The site on this target, a PTS EIIB type-4 domain-containing protein from the Terrabacteria group, poses a problem of mixed chemistry. Greasy helical side chains lie beside a loop bearing charged and polar groups, and a binder has to displace water from this surface without leaving polar atoms buried and unpaired.

Target sequence: MSVTTMRIDDRLIHGQIVTRWIADAQADTILIADDMAAGDATQQMLLKLVAPANINLLIKTINEAAQLLASSELDDKKVLLMLRNPATALALCNLGFHIDTINVGNISNARSETGRKKLLSFIFVEAQDVECLKALAAKGIHLDIRAVPNDKSIDAMELLKKY

The starting design, a helical minibinder of 67 residues: MSEGERRALERRIRELIDELAELEAERGKHDPETQAIVMEIVKILANNEFSDEFLDFAVESILAYLK

Modelled complex:
Amino acid sequence: MSVTTMRIDDRLIHGQIVTRWIADAQADTILIADDMAAGDATQQMLLKLVAPANINLLIKTINEAAQLLASSELDDKKVLLMLRNPATALALCNLGFHIDTINVGNISNARSETGRKKLLSFIFVEAQDVECLKALAAKGIHLDIRAVPNDKSIDAMELLKKY
Amino acid sequence: MSEGERRALERRIRELIDELAELEAERGKHDPETQAIVMEIVKILANNEFSDEFLDFAVESILAYLK
Repeated sequence: MSVTTMRIDDRLIHGQIVTRWIADAQADTILIADDMAAGDATQQMLLKLVAPANINLLIKTINEAAQLLASSELDDKKVLLMLRNPATALALCNLGFHIDTINVGNISNARSETGRKKLLSFIFVEAQDVECLKALAAKGIHLDIRAVPNDKSIDAMELLKKY
Repeated sequence: MSEGERRALERRIRELIDELAELEAERGKHDPETQAIVMEIVKILANNEFSDEFLDFAVESILAYLK
């Protein structure tokens, strides 16, 4: 398997933060698995602008990403795999992608607190997010909450016990 | 590019982002005028040097309206 780090971040590529994760993952490739971004040439151009120039950036639908990861095409690459939210991460795993740990980096929203519950300054969840995170954990996946690699890791399931 | 020119381009981009917000709200993200403003901002960003902070701000602002 070519994926060295799988991260959930609602901004997908967050300029200064992603460079820290690229270094931590030793990544030469970023694979974004996101149907909205893959279907929008403008979003693709914007993502390419903020990605480091020396990184091979791949933007695929969730299905295309699952097929690519199941193939041998990335076997010689070190991949930072990016997902927008818990539901898209779960969808990828339900398509057969296997990994032991997912970094939960940013689950934020443009909505008020009444629609989402704040777990941390960068983690806001609604019922669907909680259900998807629990489903990922039920597959045996460790959910590692960190905004940047040097943060202290928090197990997402410890925070979710309060629900 | 001089510091003054960079600041002038930053002001222009902020103005274009404000226009984008109005057009997206009125006409939607797929409207040709909304797309044209996005492309103008992209051209400025791609052809000039800006700080990483400004680039992140500008791209994040545009993406918020195209989600």

Every verdict on binding here comes from a predicted interface, so structures and outcomes alike are computed, not measured. Each candidate is made from, and compared with, the parent sequence, meaning the best design so far.

## Candidate 1: Leu55Asp/Lys67Val

These swaps put an acid into the binder's third helix and a valine at its C-terminus. The starting design has no reliable placement on the target, so neither old residue has assignable contacts. The candidate is predicted to bind worse. It cannot be placed either, which leaves the loss unexplained and the two swaps inseparable.

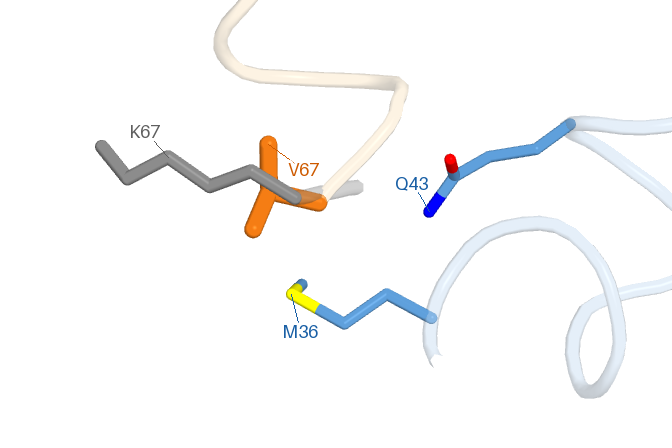
Lys67Val is shown with target Met36 and Gln43, with the old side chain gray, the new one orange and target residues blue. Dashes in these pictures mark polar contacts in a single prediction; the text follows the consensus of the predictions, so the two can differ.

## Candidate 2: Asp52Leu

Binder Asp52, early in the third helix and likewise without defined contacts, becomes leucine. By the model, this design is far more likely to bind, and it becomes the parent sequence. The binder now settles into a definite position, with Leu52 against target Gly15 and Val18. That nonpolar patch probably welcomes a hydrocarbon side chain, whereas a carboxylate would lose its water for little return.

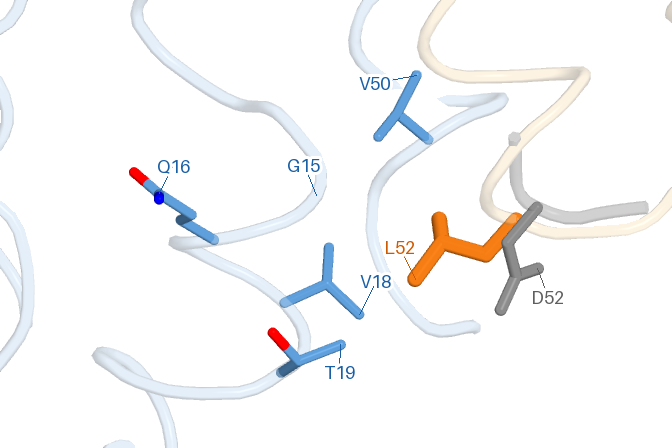
Asp52Leu is shown with target Gly15, Gln16, Val18, Thr19 and Val50.

## Candidate 3: Leu45Val/Ile62Tyr

Leu45, in the binder's second helix, rests against target Leu49, while Ile62, in the third, meets target Leu46. With the first shortened to valine and the second enlarged to tyrosine, predicted binding is far worse. No dependable complex emerges. Valine may fall short of its partner, or tyrosine may crowd the interface, but neither can be blamed alone.

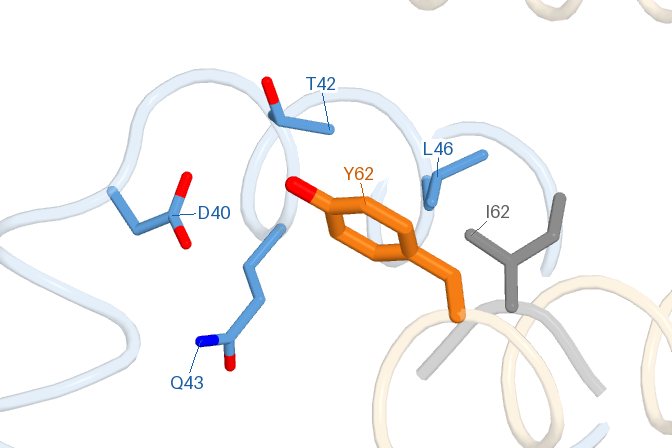
Ile62Tyr appears with target Asp40, Thr42, Gln43 and Leu46.

## Candidate 4: Asp56Glu

Binder Asp56, in the third helix, forms a salt bridge with target Arg11, leans on His14 and hydrogen-bonds to the backbone of Gly15. Glutamate keeps the charge and adds a methylene. The candidate is predicted to bind far worse, and its placement becomes uncertain. Charge alone is evidently insufficient, perhaps because the backbone hydrogen bond requires aspartate's shorter reach.

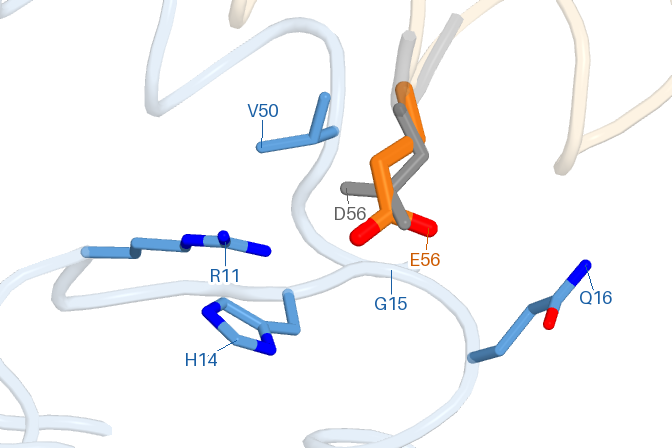
Asp56Glu is drawn with target Arg11, His14, Gly15 and Gln16.

## Candidate 5: Leu66His

Histidine replaces binder Leu66, which touches target Thr42 and Gln43 from the end of the third helix. Predicted binding is about the same, and the parent sequence stays. His66 keeps the Thr42 contact and hydrogen-bonds to target Asp40, so a polar interaction may be making up for lost packing.

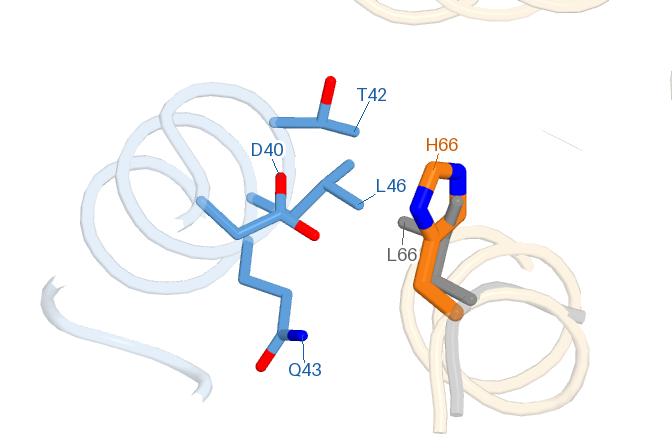
Leu66His is shown with target Asp40, Thr42, Gln43 and Leu46.

## Candidate 6: Asp56His

Here binder Asp56, the partner of target Arg11, His14 and Gly15, becomes histidine. The model finds this candidate far less likely to bind and gives it no trustworthy position. A bulkier, mostly neutral ring presumably cannot reproduce the interactions of a compact carboxylate.

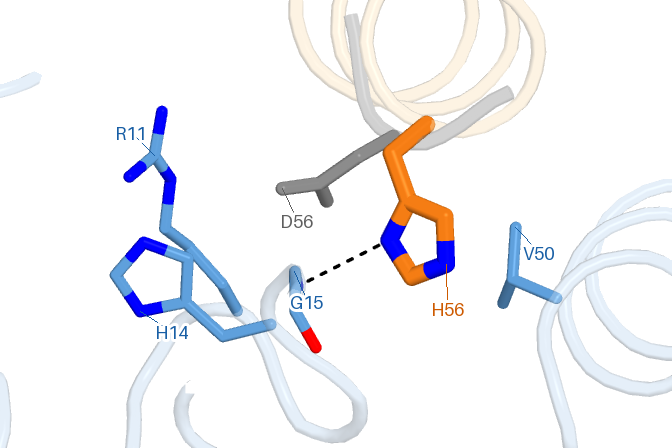
Asp56His appears with target Arg11, His14, Gly15 and Val50.

## Candidate 7: Leu52Lys

Lysine takes the place of binder Leu52, which covers target Gly15 and Val18. The result is predicted to bind far worse, with no clear bound arrangement. Both aspartate and lysine fare poorly here, suggesting that the patch disfavors charge of either sign.

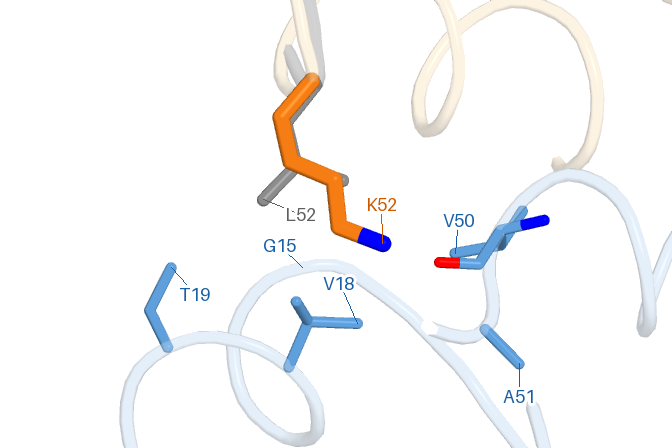
Leu52Lys, laid onto the earlier design's pose, is shown with target Gly15, Val18, Thr19, Val50 and Ala51.

## Candidate 8: Leu45Gln

This swap turns binder Leu45, which lies against target Leu49, into a polar residue of similar size. Binding becomes far less likely, by the model, and the complex is no longer well defined. The leucine-to-leucine contact probably matters, which would also fit the earlier candidate carrying valine here.

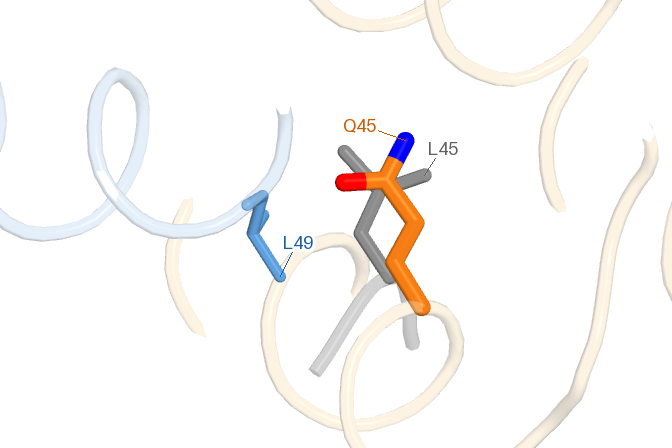
Leu45Gln is drawn with target Leu49.

## Candidate 9: Val42Gln

Binder Val42, in the second helix, touches target Leu46 and is exchanged for glutamine. The candidate is predicted to bind worse. Gln42 contacts target Met45 instead, and binder Leu66 loses touch with target Gln43. An amide seems a poor substitute for hydrocarbon beside Leu46.

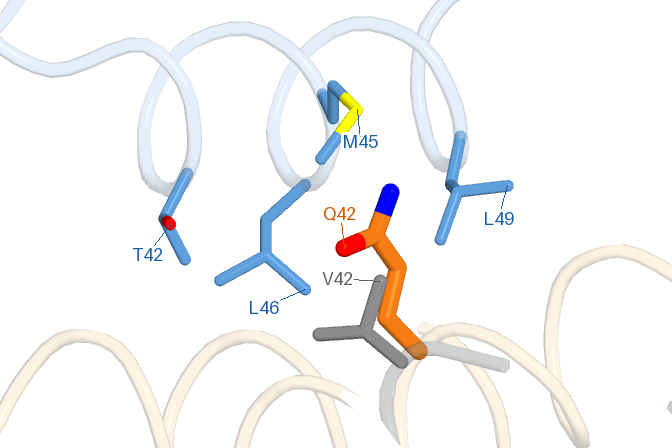
Val42Gln is shown with target Thr42, Met45, Leu46 and Leu49.

## Candidate 10: Met39Thr

Threonine replaces Met39, a residue of the binder's second helix with no persistent target contact in this parent sequence. The prediction is essentially unchanged, and the swap is not kept. Thr39 makes no lasting contact either, so there is probably little to gain or lose.

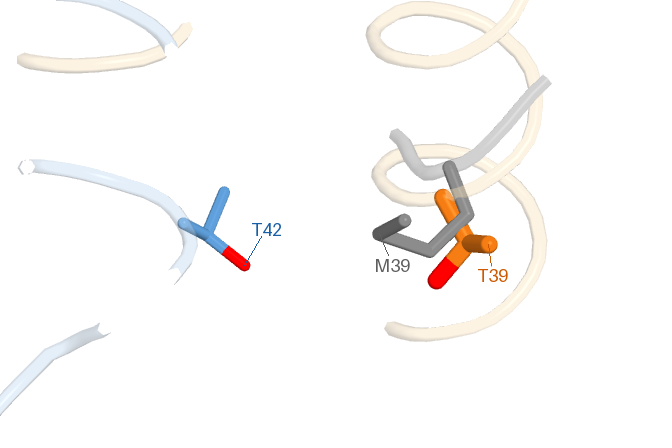
Met39Thr appears with target Thr42.

## Candidate 11: Asp56Ile

Isoleucine puts a branched hydrocarbon where binder Asp56 engages target Arg11, His14 and the Gly15 backbone. Predicted binding is far worse, and the binder cannot be placed with confidence. This side chain cannot hydrogen-bond at all. Together with glutamate and histidine, it points to a need for a short polar group in a particular geometry.

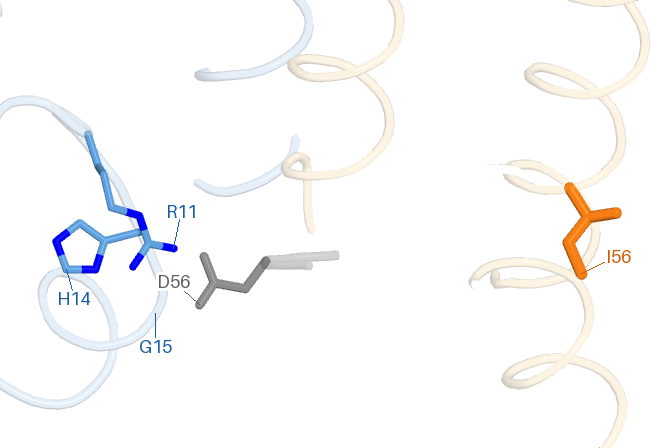
Asp56Ile, laid onto the earlier design's pose, is shown with target Arg11, His14 and Gly15.

## Candidate 12: Val42Ile

Binder Val42, in contact with target Leu46, grows by one carbon to isoleucine. This candidate is predicted to bind better and becomes the parent sequence. Ile42 holds on to Leu46 while also reaching target Met45. Where glutamine trades one neighbor for the other, isoleucine spans both and likely buries more nonpolar surface.

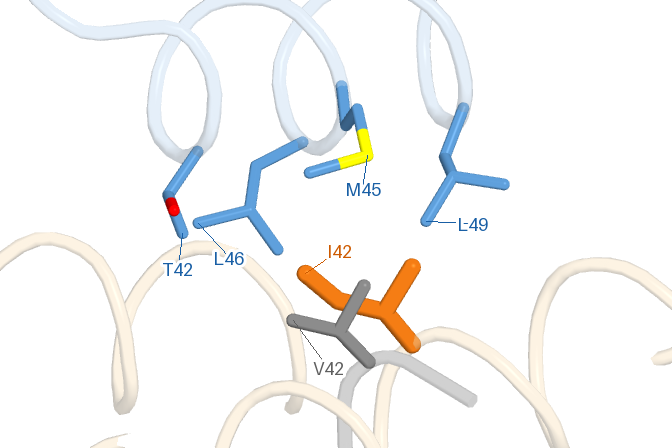
Val42Ile is drawn with target Thr42, Met45, Leu46 and Leu49.

## Candidate 13: Leu63Tyr

In the third helix, binder Leu63 also sits against target Leu46. With tyrosine there, the design is less likely to bind, by the model. Tyr63 hydrogen-bonds to the backbone of target Asp10, touches Arg11 and Arg111, and bonds to Arg111 through its own backbone, while binder Leu66 picks up Leu46. However, binder Met39, Leu45 and Val59 lose the contacts they make in the current parent sequence with target Met45, Leu49 and Leu46, respectively. The new polar interactions apparently do not repay the disturbed hydrophobic packing.

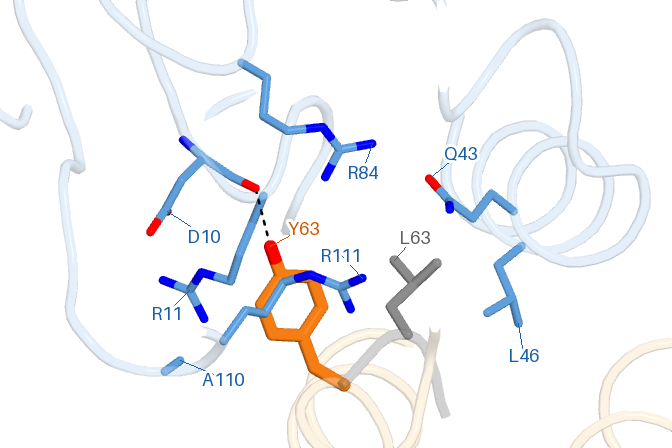
Leu63Tyr is shown with target Asp10, Arg11, Gln43, Leu46 and Arg111.

## Candidate 14: Ala64Asp

Binder Ala64, a third-helix residue with no consistent target partner, becomes aspartate. The model sees no real difference in binding, and alanine stays. Asp64 hydrogen-bonds to target Arg111, but through its backbone, so the new carboxylate probably contributes little.

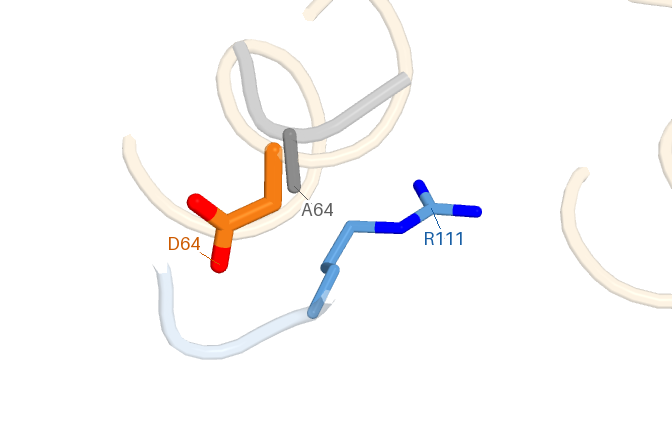
Ala64Asp appears with target Arg111.

## Candidate 15: Glu60His

Binder Glu60, in the third helix, forms a salt bridge with target Arg11 and is swapped for histidine. Predicted binding is better, and His60 joins the parent sequence. Its ring lies against target Arg11 and His14 and hydrogen-bonds to the backbone of Ile13. The old salt bridge is gone, as is the one between binder Asp56 and Arg11. A close fit to this loop seems to be worth more than ion pairs, which water can screen.

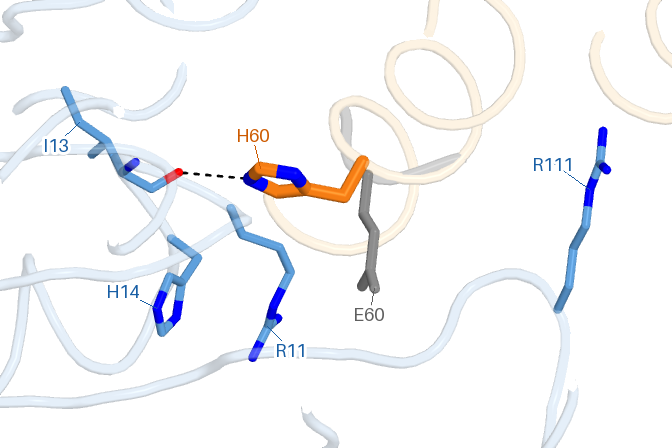
Glu60His is drawn with target Arg11, Ile13, His14 and Arg111.

## Candidate 16: Leu55Lys/Tyr65Ile

Both swaps fall in the binder's third helix, where Leu55 touches target Leu49 and Tyr65 has no stable contact. The pair makes binding more likely, by the model, and both are carried forward. Lys55 hydrogen-bonds to the backbone of Leu49, Ile65 stays off the interface, and binder Lys67 no longer sits near the like charge of target Arg84. The new bond or the eased repulsion could help, but neither swap is tested alone.

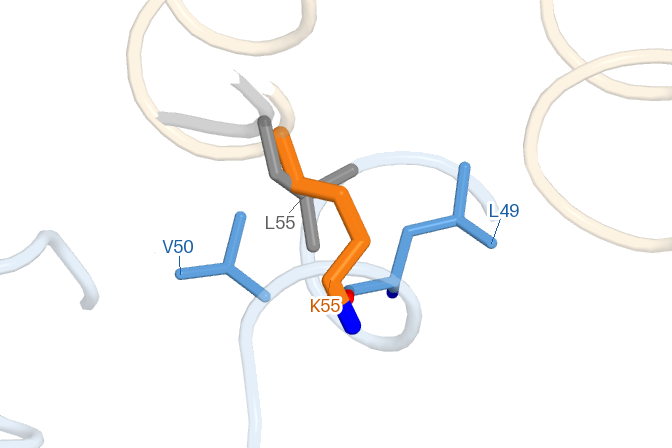
Leu55Lys is shown with target Leu49 and Val50.

## Candidate 17: Met39Arg/Lys55Ile

Arginine replaces binder Met39, which now touches target Met45, and isoleucine replaces Lys55, which bonds to the target's Leu49 backbone. The candidate is predicted to bind about as well as the parent sequence, which is retained. Arg39 finds no steady partner, while Ile55 nestles against target Leu49 and Val50. The added packing may offset the lost interactions, or each swap may simply matter little.

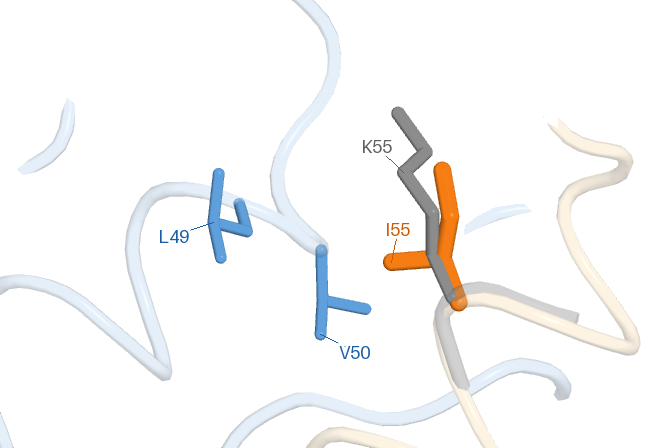
Lys55Ile appears with target Leu49 and Val50.

## What this target wants from a binder

The best design overall is candidate 16, which carries Val42Ile/Asp52Leu/Leu55Lys/Glu60His/Tyr65Ile and is predicted to bind far better than the start, in a confidently modelled complex.

Its sequence: MSEGERRALERRIRELIDELAELEAERGKHDPETQAIVMEIIKILANNEFSLEFKDFAVHSILAILK

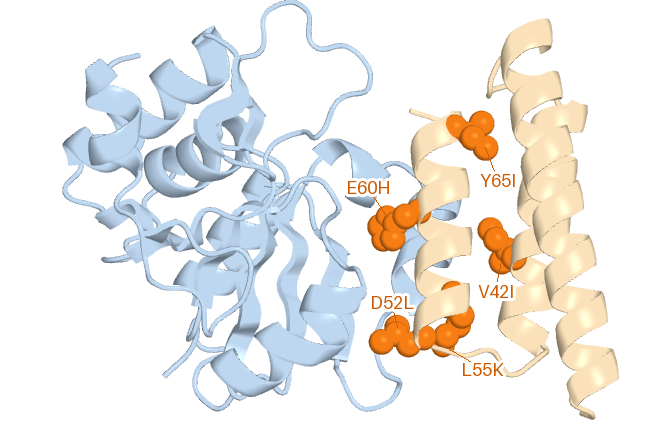
The whole final complex has the target in pale blue and the binder in pale orange, with side chains that differ from the start as orange spheres.

The predictions favor an aliphatic face, built from the binder's second and third helices, over the target's Met45, Leu46, Leu49 and Val50. Binder Ile42, Val59, Ile62 and Leu63 gather around target Leu46, while binder Leu45 covers Leu49. Isoleucine suits position 42 better than valine does. Leucine at binder position 52, against target Val18, gives the largest predicted gain of any single swap.

Toward the target's loop, the predictions favor polar side chains that fit its backbone. Binder Asp56 bonds to target Gly15 and tolerates none of the replacements tried, while binder His60 bonds to Ile13 and lies against Arg11 and His14. Salt bridges to Arg11 appear dispensable once His60 is present.

Binder positions 39, 64 and 66 look more forgiving, and position 55 seems to accommodate lysine or an aliphatic residue, although that evidence comes only from paired swaps. By the model, the things to avoid are a charge at 52, glutamine at 42 or 45, a longer, bulkier or nonpolar side chain at 56, and a tyrosine at 63 that gains hydrogen bonds at the expense of hydrophobic packing.